Student: The target is a phage ABA sandwich domain-containing protein from Bacillales.

Target sequence: MNKTDSIARRILGWKLNRWDRWYDYEKGVFIHDSEFQPEQNLDHAMIIVEKLEEIGFSYTTNGVSEVSFNDVRAKGETLQQAIINAAYSIIEKISITESGRIWRQIC

Starting minibinder: SQEEEDKIFQLILRLVILLLQLRDAYREYKRTGSRRDRRRFVRIARQVMRVVAEILRRFGHLASGEEIAILEDIYTKLAEMIA

A model of the two together, with the target as the first chain:
């Protein structure tokens, strides 16, 4: 499973049906392949950014090819690749243990 | 299953985000002491408790003892704070 598929499933909340078509459960619509090509299309990569901002992350850029979501930073050959890499790093970081670390910052 | 794993991940992601919101709400409430800020903190705390309970229900049989302890600590301490 590639990074883009992981992002669609875990950040965007989309489901893959039995015909390999993405379904956006929140909006109740199918996603055509041409509508989500974030590796090649910055507007499509911004769908990921907008979802992460809606969830509560702060998006920033540093130079041409580095992005951050809060303290999660990533680089890429293009801005859209950096966005994908950073979003995937968030997926790798999410755990119950990480929840515990944040909880201790509160108490 | 993949679908179940994705669902559990989404609950944990929601928990992480709610905890970040709770941290900000708690800090603001501690700074101002206002009833509005306390109500916001309590509202988010109840959402956190609800998500924690759902994670325990769905994932508790697979979770480590340490993971269960973290989730139970969050739930019980929040219940005390908003009582």
């Amino acid at each position: 499973m590639n990074k883009t598929d992981s992002i669609a499933r875990r950040i965007l909340g989309w489901k893959l049906n039995r015909w390999d078509r993405w379904y956006d459960y929140e909006k109740g619509v199918f996603i055509h392949d041409s509508e989500f090509q974030p590796e090649q299309n910055l507007d499509h990569a911004m769908i990921i950014v907008e979802k992460l901002e809606e969830i509560g992350f702060s998006y920033t850029t540093n130079g041409v090819s580095e992005v951050s979501f809060n303290d999660v930073r990533a680089k890429g050959e293009t801005l859209q690749q950096a966005i994908i890499n950073a979003a995937y790093s968030i997926i790798e970081k999410i755990s119950i243990t990480e929840s515990g670390r944040i909880w201790r910052q509160i108490c | 299953s993949q679908e179940e794993e994705d669902k559990i991940f989404q609950l944990i992601l929601r928990l992480v985000i709610l905890l970040l919101q709770l941290r900000d709400a708690y800090r603001e409430y501690k700074r101002t002491g206002s009833r509005r800020d306390r109500r916001r903190f309590v509202r988010i705390a109840r959402q956190v408790m609800r998500v924690v309970a759902e994670i325990l229900r769905r994932f508790g049989h697979l979770a480590s003892g340490e993971e269960i302890a973290i989730l139970e600590d969050i739930y019980t301490k929040l219940a005390e704070m908003i009582a």

Tutor: Every structure and effect on binding here is computed, not measured.

Student: In the first round, is a binder with V16→Y and I17→M predicted to bind less or more avidly than the start?

Tutor: More avidly, so it becomes the running best. Both positions lie in the binder's first helix. Y16 keeps valine's contacts with target I94 and I102 and trades S99 for E98, while M17 stays on target F57 and shifts from I55 to G56. Longer side chains may fill this largely hydrophobic surface better, though neither mutation can be credited alone.

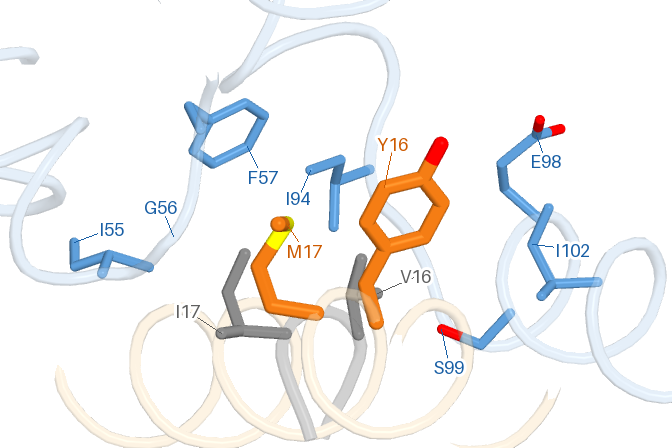
V16→Y and I17→M near target F57, I94, E98 and I102, with old side chains gray, new ones orange and target residues blue. These views use one predicted model apiece and draw its polar contacts as dashes; only those that persist from model to model count as bonds in the text.

Student: Does predicted binding survive L22→P and L71→Y intact?

Tutor: No, it weakens sharply. P22 loses leucine's contact with target I106, while Y71, in the third helix, still meets target I96. Proline may distort the first helix, where binder L13, L15 and Y16 also lose contacts.

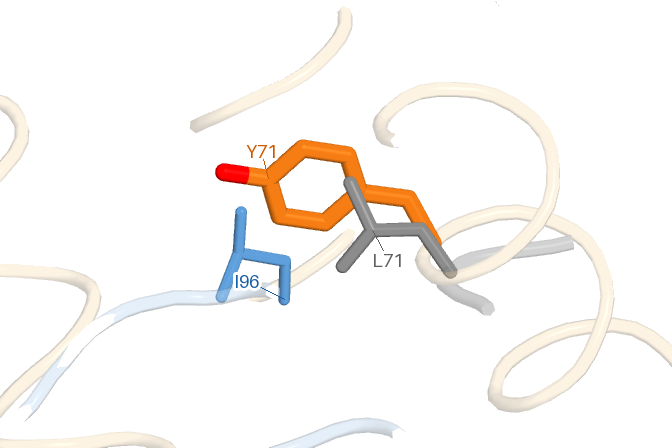
L71→Y beside target I96.

Student: Could Q2→D, M17→E and L20→I weaken the interaction?

Tutor: Yes, the prediction is weaker. D2 only grazes target R9, and I20 loosens leucine's hold on target I102. E17 leaves target F57 for I55, placing a charge on a nonpolar patch, which is probably unfavorable.

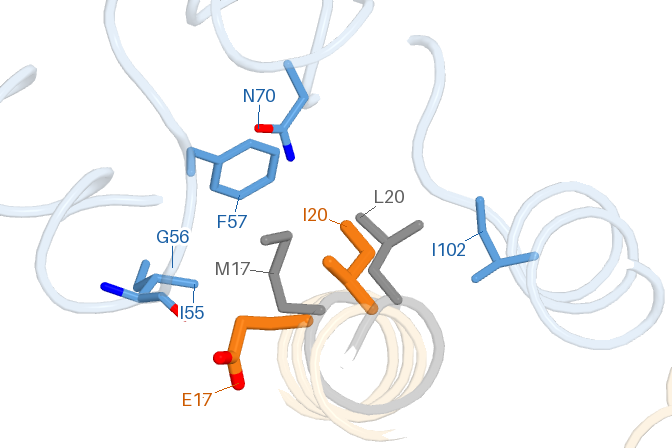
M17→E and L20→I near target I55, G56, F57 and I102.

Student: Is the E66→W, I70→V and D73→E variant expected to bind less or more avidly?

Tutor: About equally, so the running best stays. In the third helix, position 66 hardly reaches target T97 either way, and V70 still rests on target I96. E73 keeps the hydrogen bond to target W103 and adds a salt bridge to R104, without evident net benefit.

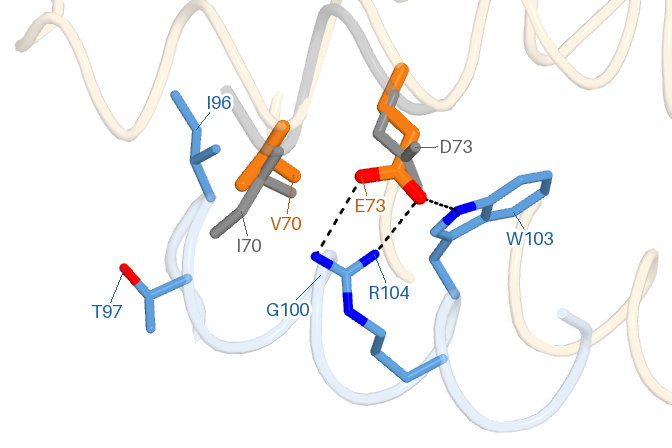
I70→V and D73→E near target I96, W103 and R104.

Student: Does binding survive D6→E and F9→H?

Tutor: Yes, it is predicted to be about intact, though neither is kept. E6 retains the salt bridge to target R9 but loses the one to R10. H9 lies against target R10 and I91 as phenylalanine does, suggesting another flat ring can serve.

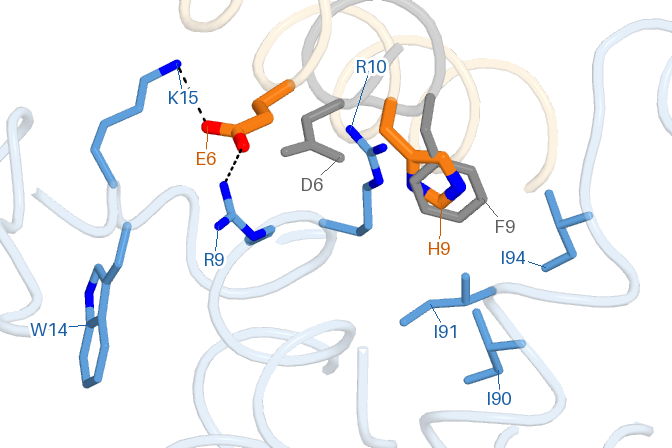
D6→E and F9→H near target R9, R10 and I91.

Student: Could E3→K and Y16→F weaken the interaction?

Tutor: Yes, they likely do in the model. K3 gives up the salt bridge to target K15 and brings a like charge toward it. F16 touches the same target residues as tyrosine, so the contacts reveal no cost for removing the hydroxyl.

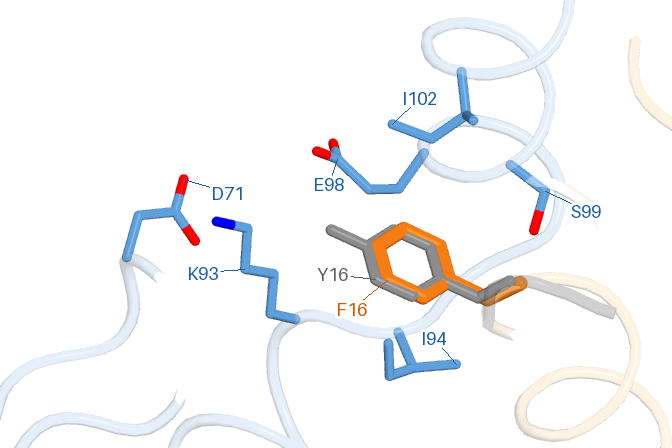
Y16→F near target I94, E98 and I102.

Student: With Y16→F and I74→F, is predicted binding less or more avid?

Tutor: Less avid. F16 adds target S99, and F74 extends from target W103 to S99 and G100, while binder L15 loses S99. The rings may crowd that spot, or the hydroxyl shared by neither F16 variant may matter.

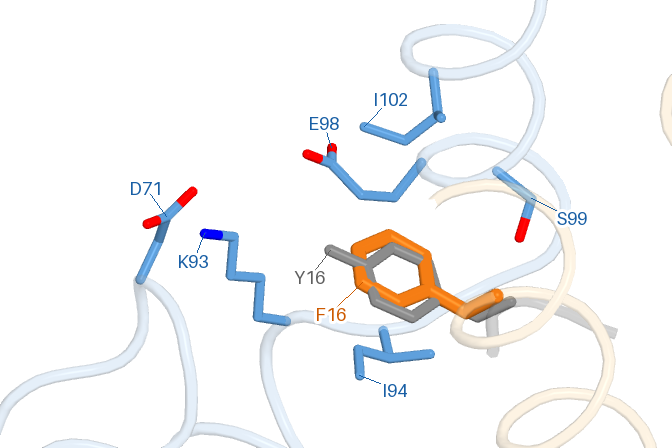
Y16→F near target I94, E98, S99 and I102.

Student: Does binding come through F9→E, L13→V and L22→V intact?

Tutor: No, it is predicted to weaken. E9 still meets target R10 and I91, but offers isoleucine a charge instead of a ring. V13 trades target I94 for I90, V22 scarcely reaches target I106, and binder E3 loses its salt bridge. Valine may be too short at these positions.

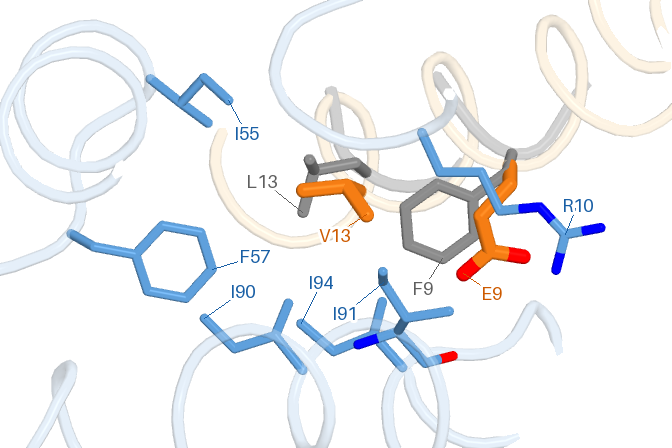
L13→V and F9→E near target R10, I55, F57, I91 and I94.

Student: Could L13→Q, L22→Y and I70→L weaken it?

Tutor: Yes, the modelled loss is large. Binder L13 nestles among target I55, F57 and I94, whereas Q13 keeps only I94. Y22 stays on target I106, and L70 adds target G100 to I96. A polar amide in a hydrophobic cluster is a plausible cause.

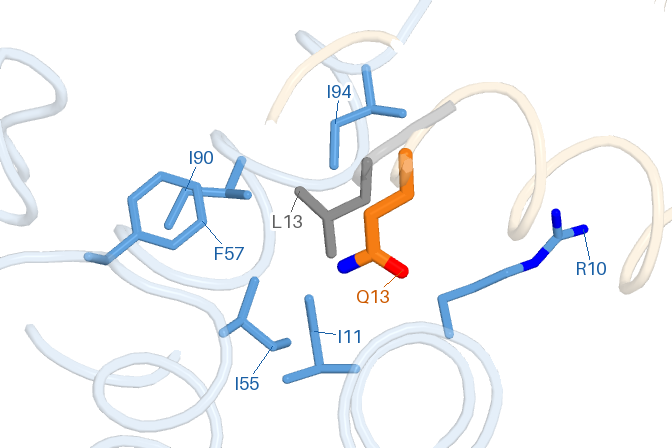
L13→Q near target I55, F57 and I94.

Student: Does L13→Q with L20→M bind less or more avidly?

Tutor: Less, by prediction, though the drop is smaller than last round's. Q13 again loses target F57, while M20 stays on target I102 and binder Y16 loses target E98. The repeat supports a preference for leucine at 13 without isolating it.

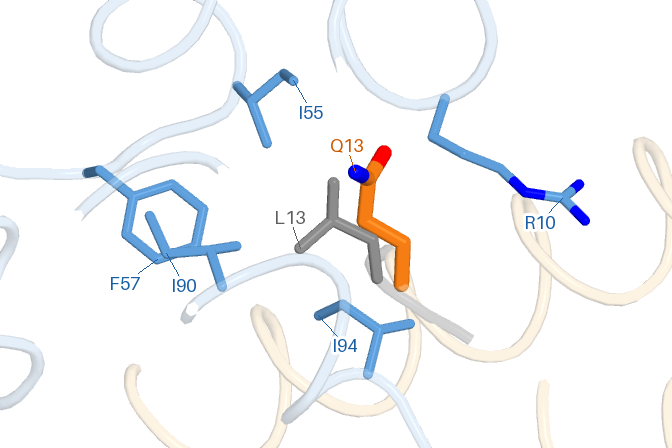
L13→Q beside target I55, F57, I90 and I94.

Student: Does binding survive Y16→L and I70→L?

Tutor: No, computed binding weakens. L16 keeps target I94, E98 and I102, L70 again adds target G100, and binder E3 loses its bridge to target K15. Leucine may cover less surface than tyrosine, but the contacts don't settle the cause.

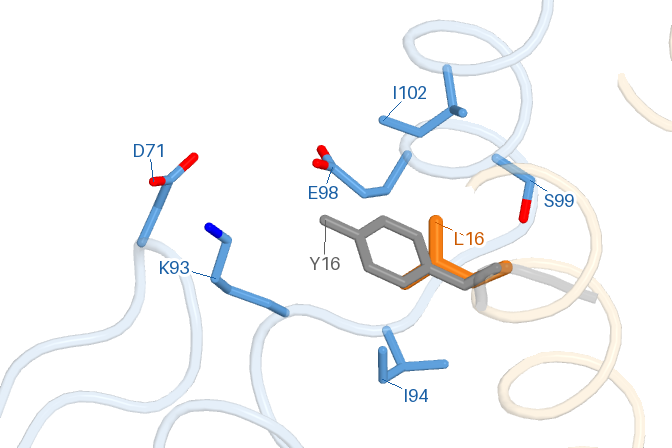
Y16→L near target I94, E98 and I102.

Student: Could K7→E, G60→P and I74→M weaken the interaction?

Tutor: Unlikely; they are predicted to strengthen it, and all three join the running best. K7 has no lasting target contact, whereas E7 forms a salt bridge with target K15. M74 keeps target W103 and adds S99, perhaps fitting more flexibly than isoleucine or phenylalanine. Position 60, in the second helix, has no lasting contact either way. Their separate contributions are unknown.

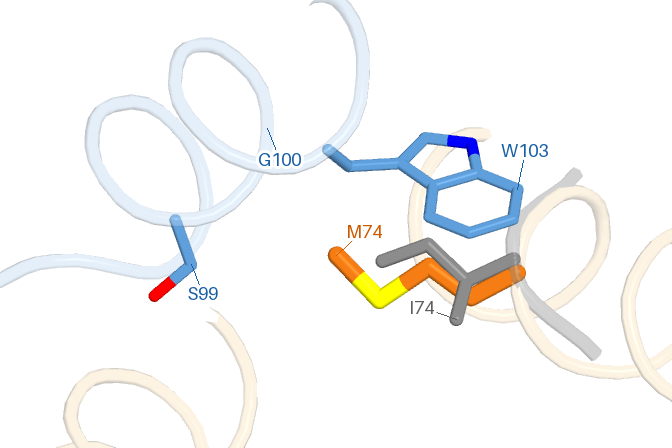
I74→M near target S99, G100 and W103.

Student: Do D73→S and L78→M make predicted binding less or more avid?

Tutor: It stays about equal, and neither is kept. S73 loses the hydrogen bond to target W103, M78 stays against that ring, and binder L19 and L22 now touch it too. Either the bond matters little or the extra packing compensates.

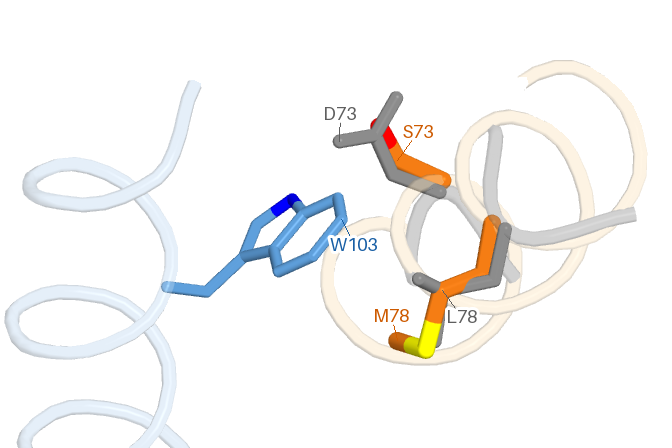
L78→M and D73→S beside target W103.

Student: Does binding survive L71→K and D73→E?

Tutor: No, the prediction falls steeply. E73 keeps the hydrogen bond to target W103, but K71 loses target I96, as do binder I12 and E67. Since D73→E appears earlier without net harm, the likelier cause is lysine's charge disrupting the packing around I96.

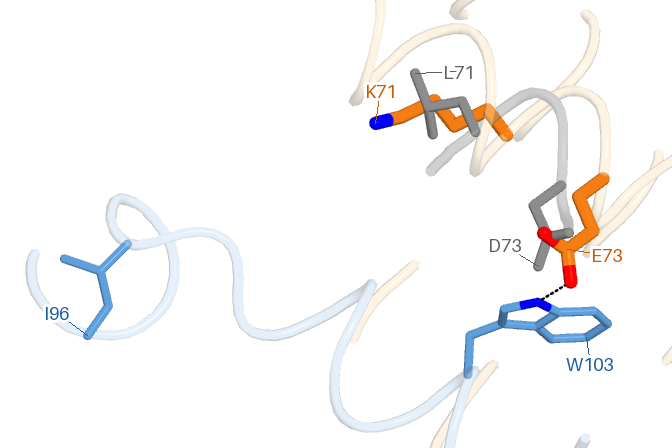
D73→E and L71→K near target I96 and W103.

Student: Could I12→Y and I70→A weaken the interaction?

Tutor: Yes, weaker binding is expected. Y12 keeps target I96 but loses S95, and A70 only brushes I96. A bulky ring on one side and a small methyl on the other probably enclose it less snugly.

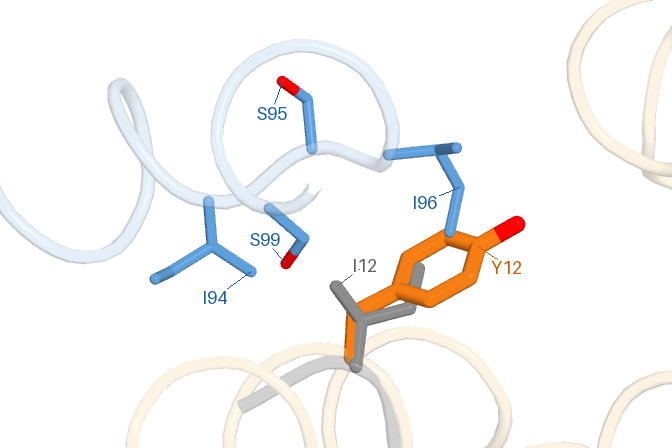
I12→Y near target S95 and I96.

Student: Is the D6→S, F9→L and K77→Q variant less or more avid?

Tutor: Less avid, as predicted. S6 replaces salt bridges to target R9 and R10 with a hydrogen bond to R9's backbone. L9 keeps target R10 but loses I91 and I94, while Q77 stays on target W103. Binder E7 also loses its bridge. Both the charge and the ring may be missed.

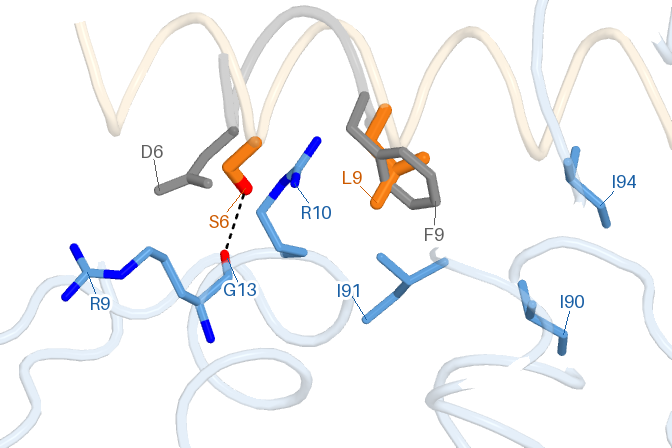
F9→L and D6→S near target R9, R10, I91 and I94.

Student: Which design is best overall?

Tutor: The one carrying V16→Y, I17→M, K7→E, G60→P and I74→M. Its predicted binding is far better than the start's, with a confidently modelled interface.

Final sequence: SQEEEDEIFQLILRLYMLLLQLRDAYREYKRTGSRRDRRRFVRIARQVMRVVAEILRRFPHLASGEEIAILEDMYTKLAEMIA

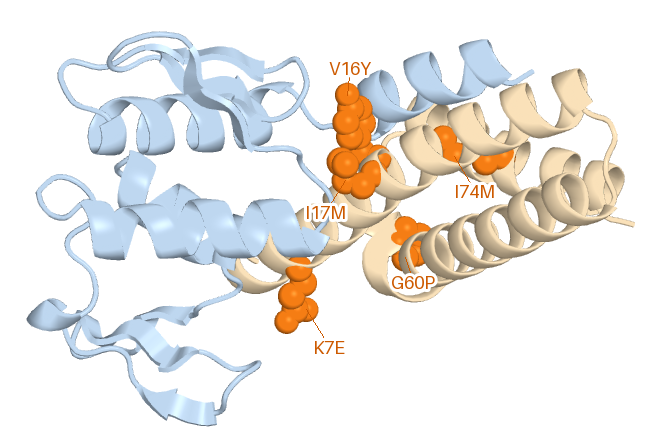
The final complex, with the target pale blue, the binder pale orange and side chains that differ from the start as orange spheres.

Student: What does this target want from a binder?

Tutor: The predictions favor a hydrophobic face with acidic residues at one end, though combined mutations leave individual preferences tentative. On the binder's first helix, that means a ring at 9 against target R10 and I91, L13 and M17 by target F57, Y16 across target I94 and I102, and leucines at 20 and 22 for target I102 and I106. Acids at binder 3, 6 and 7 complement target R9, R10 and K15.

Target I96 is best enclosed by aliphatic side chains: binder I12, L71 and isoleucine or valine at 70. Target W103 suits methionine at binder 74 and leucine or methionine at 78, while binder 73 seems tolerant.

The predictions disfavor charged or polar residues at binder 13, 17 and 71, lysine facing target K15, proline within the first helix, and shortening the side chains at 13 and 22. Extra contacts alone do not ensure a better prediction.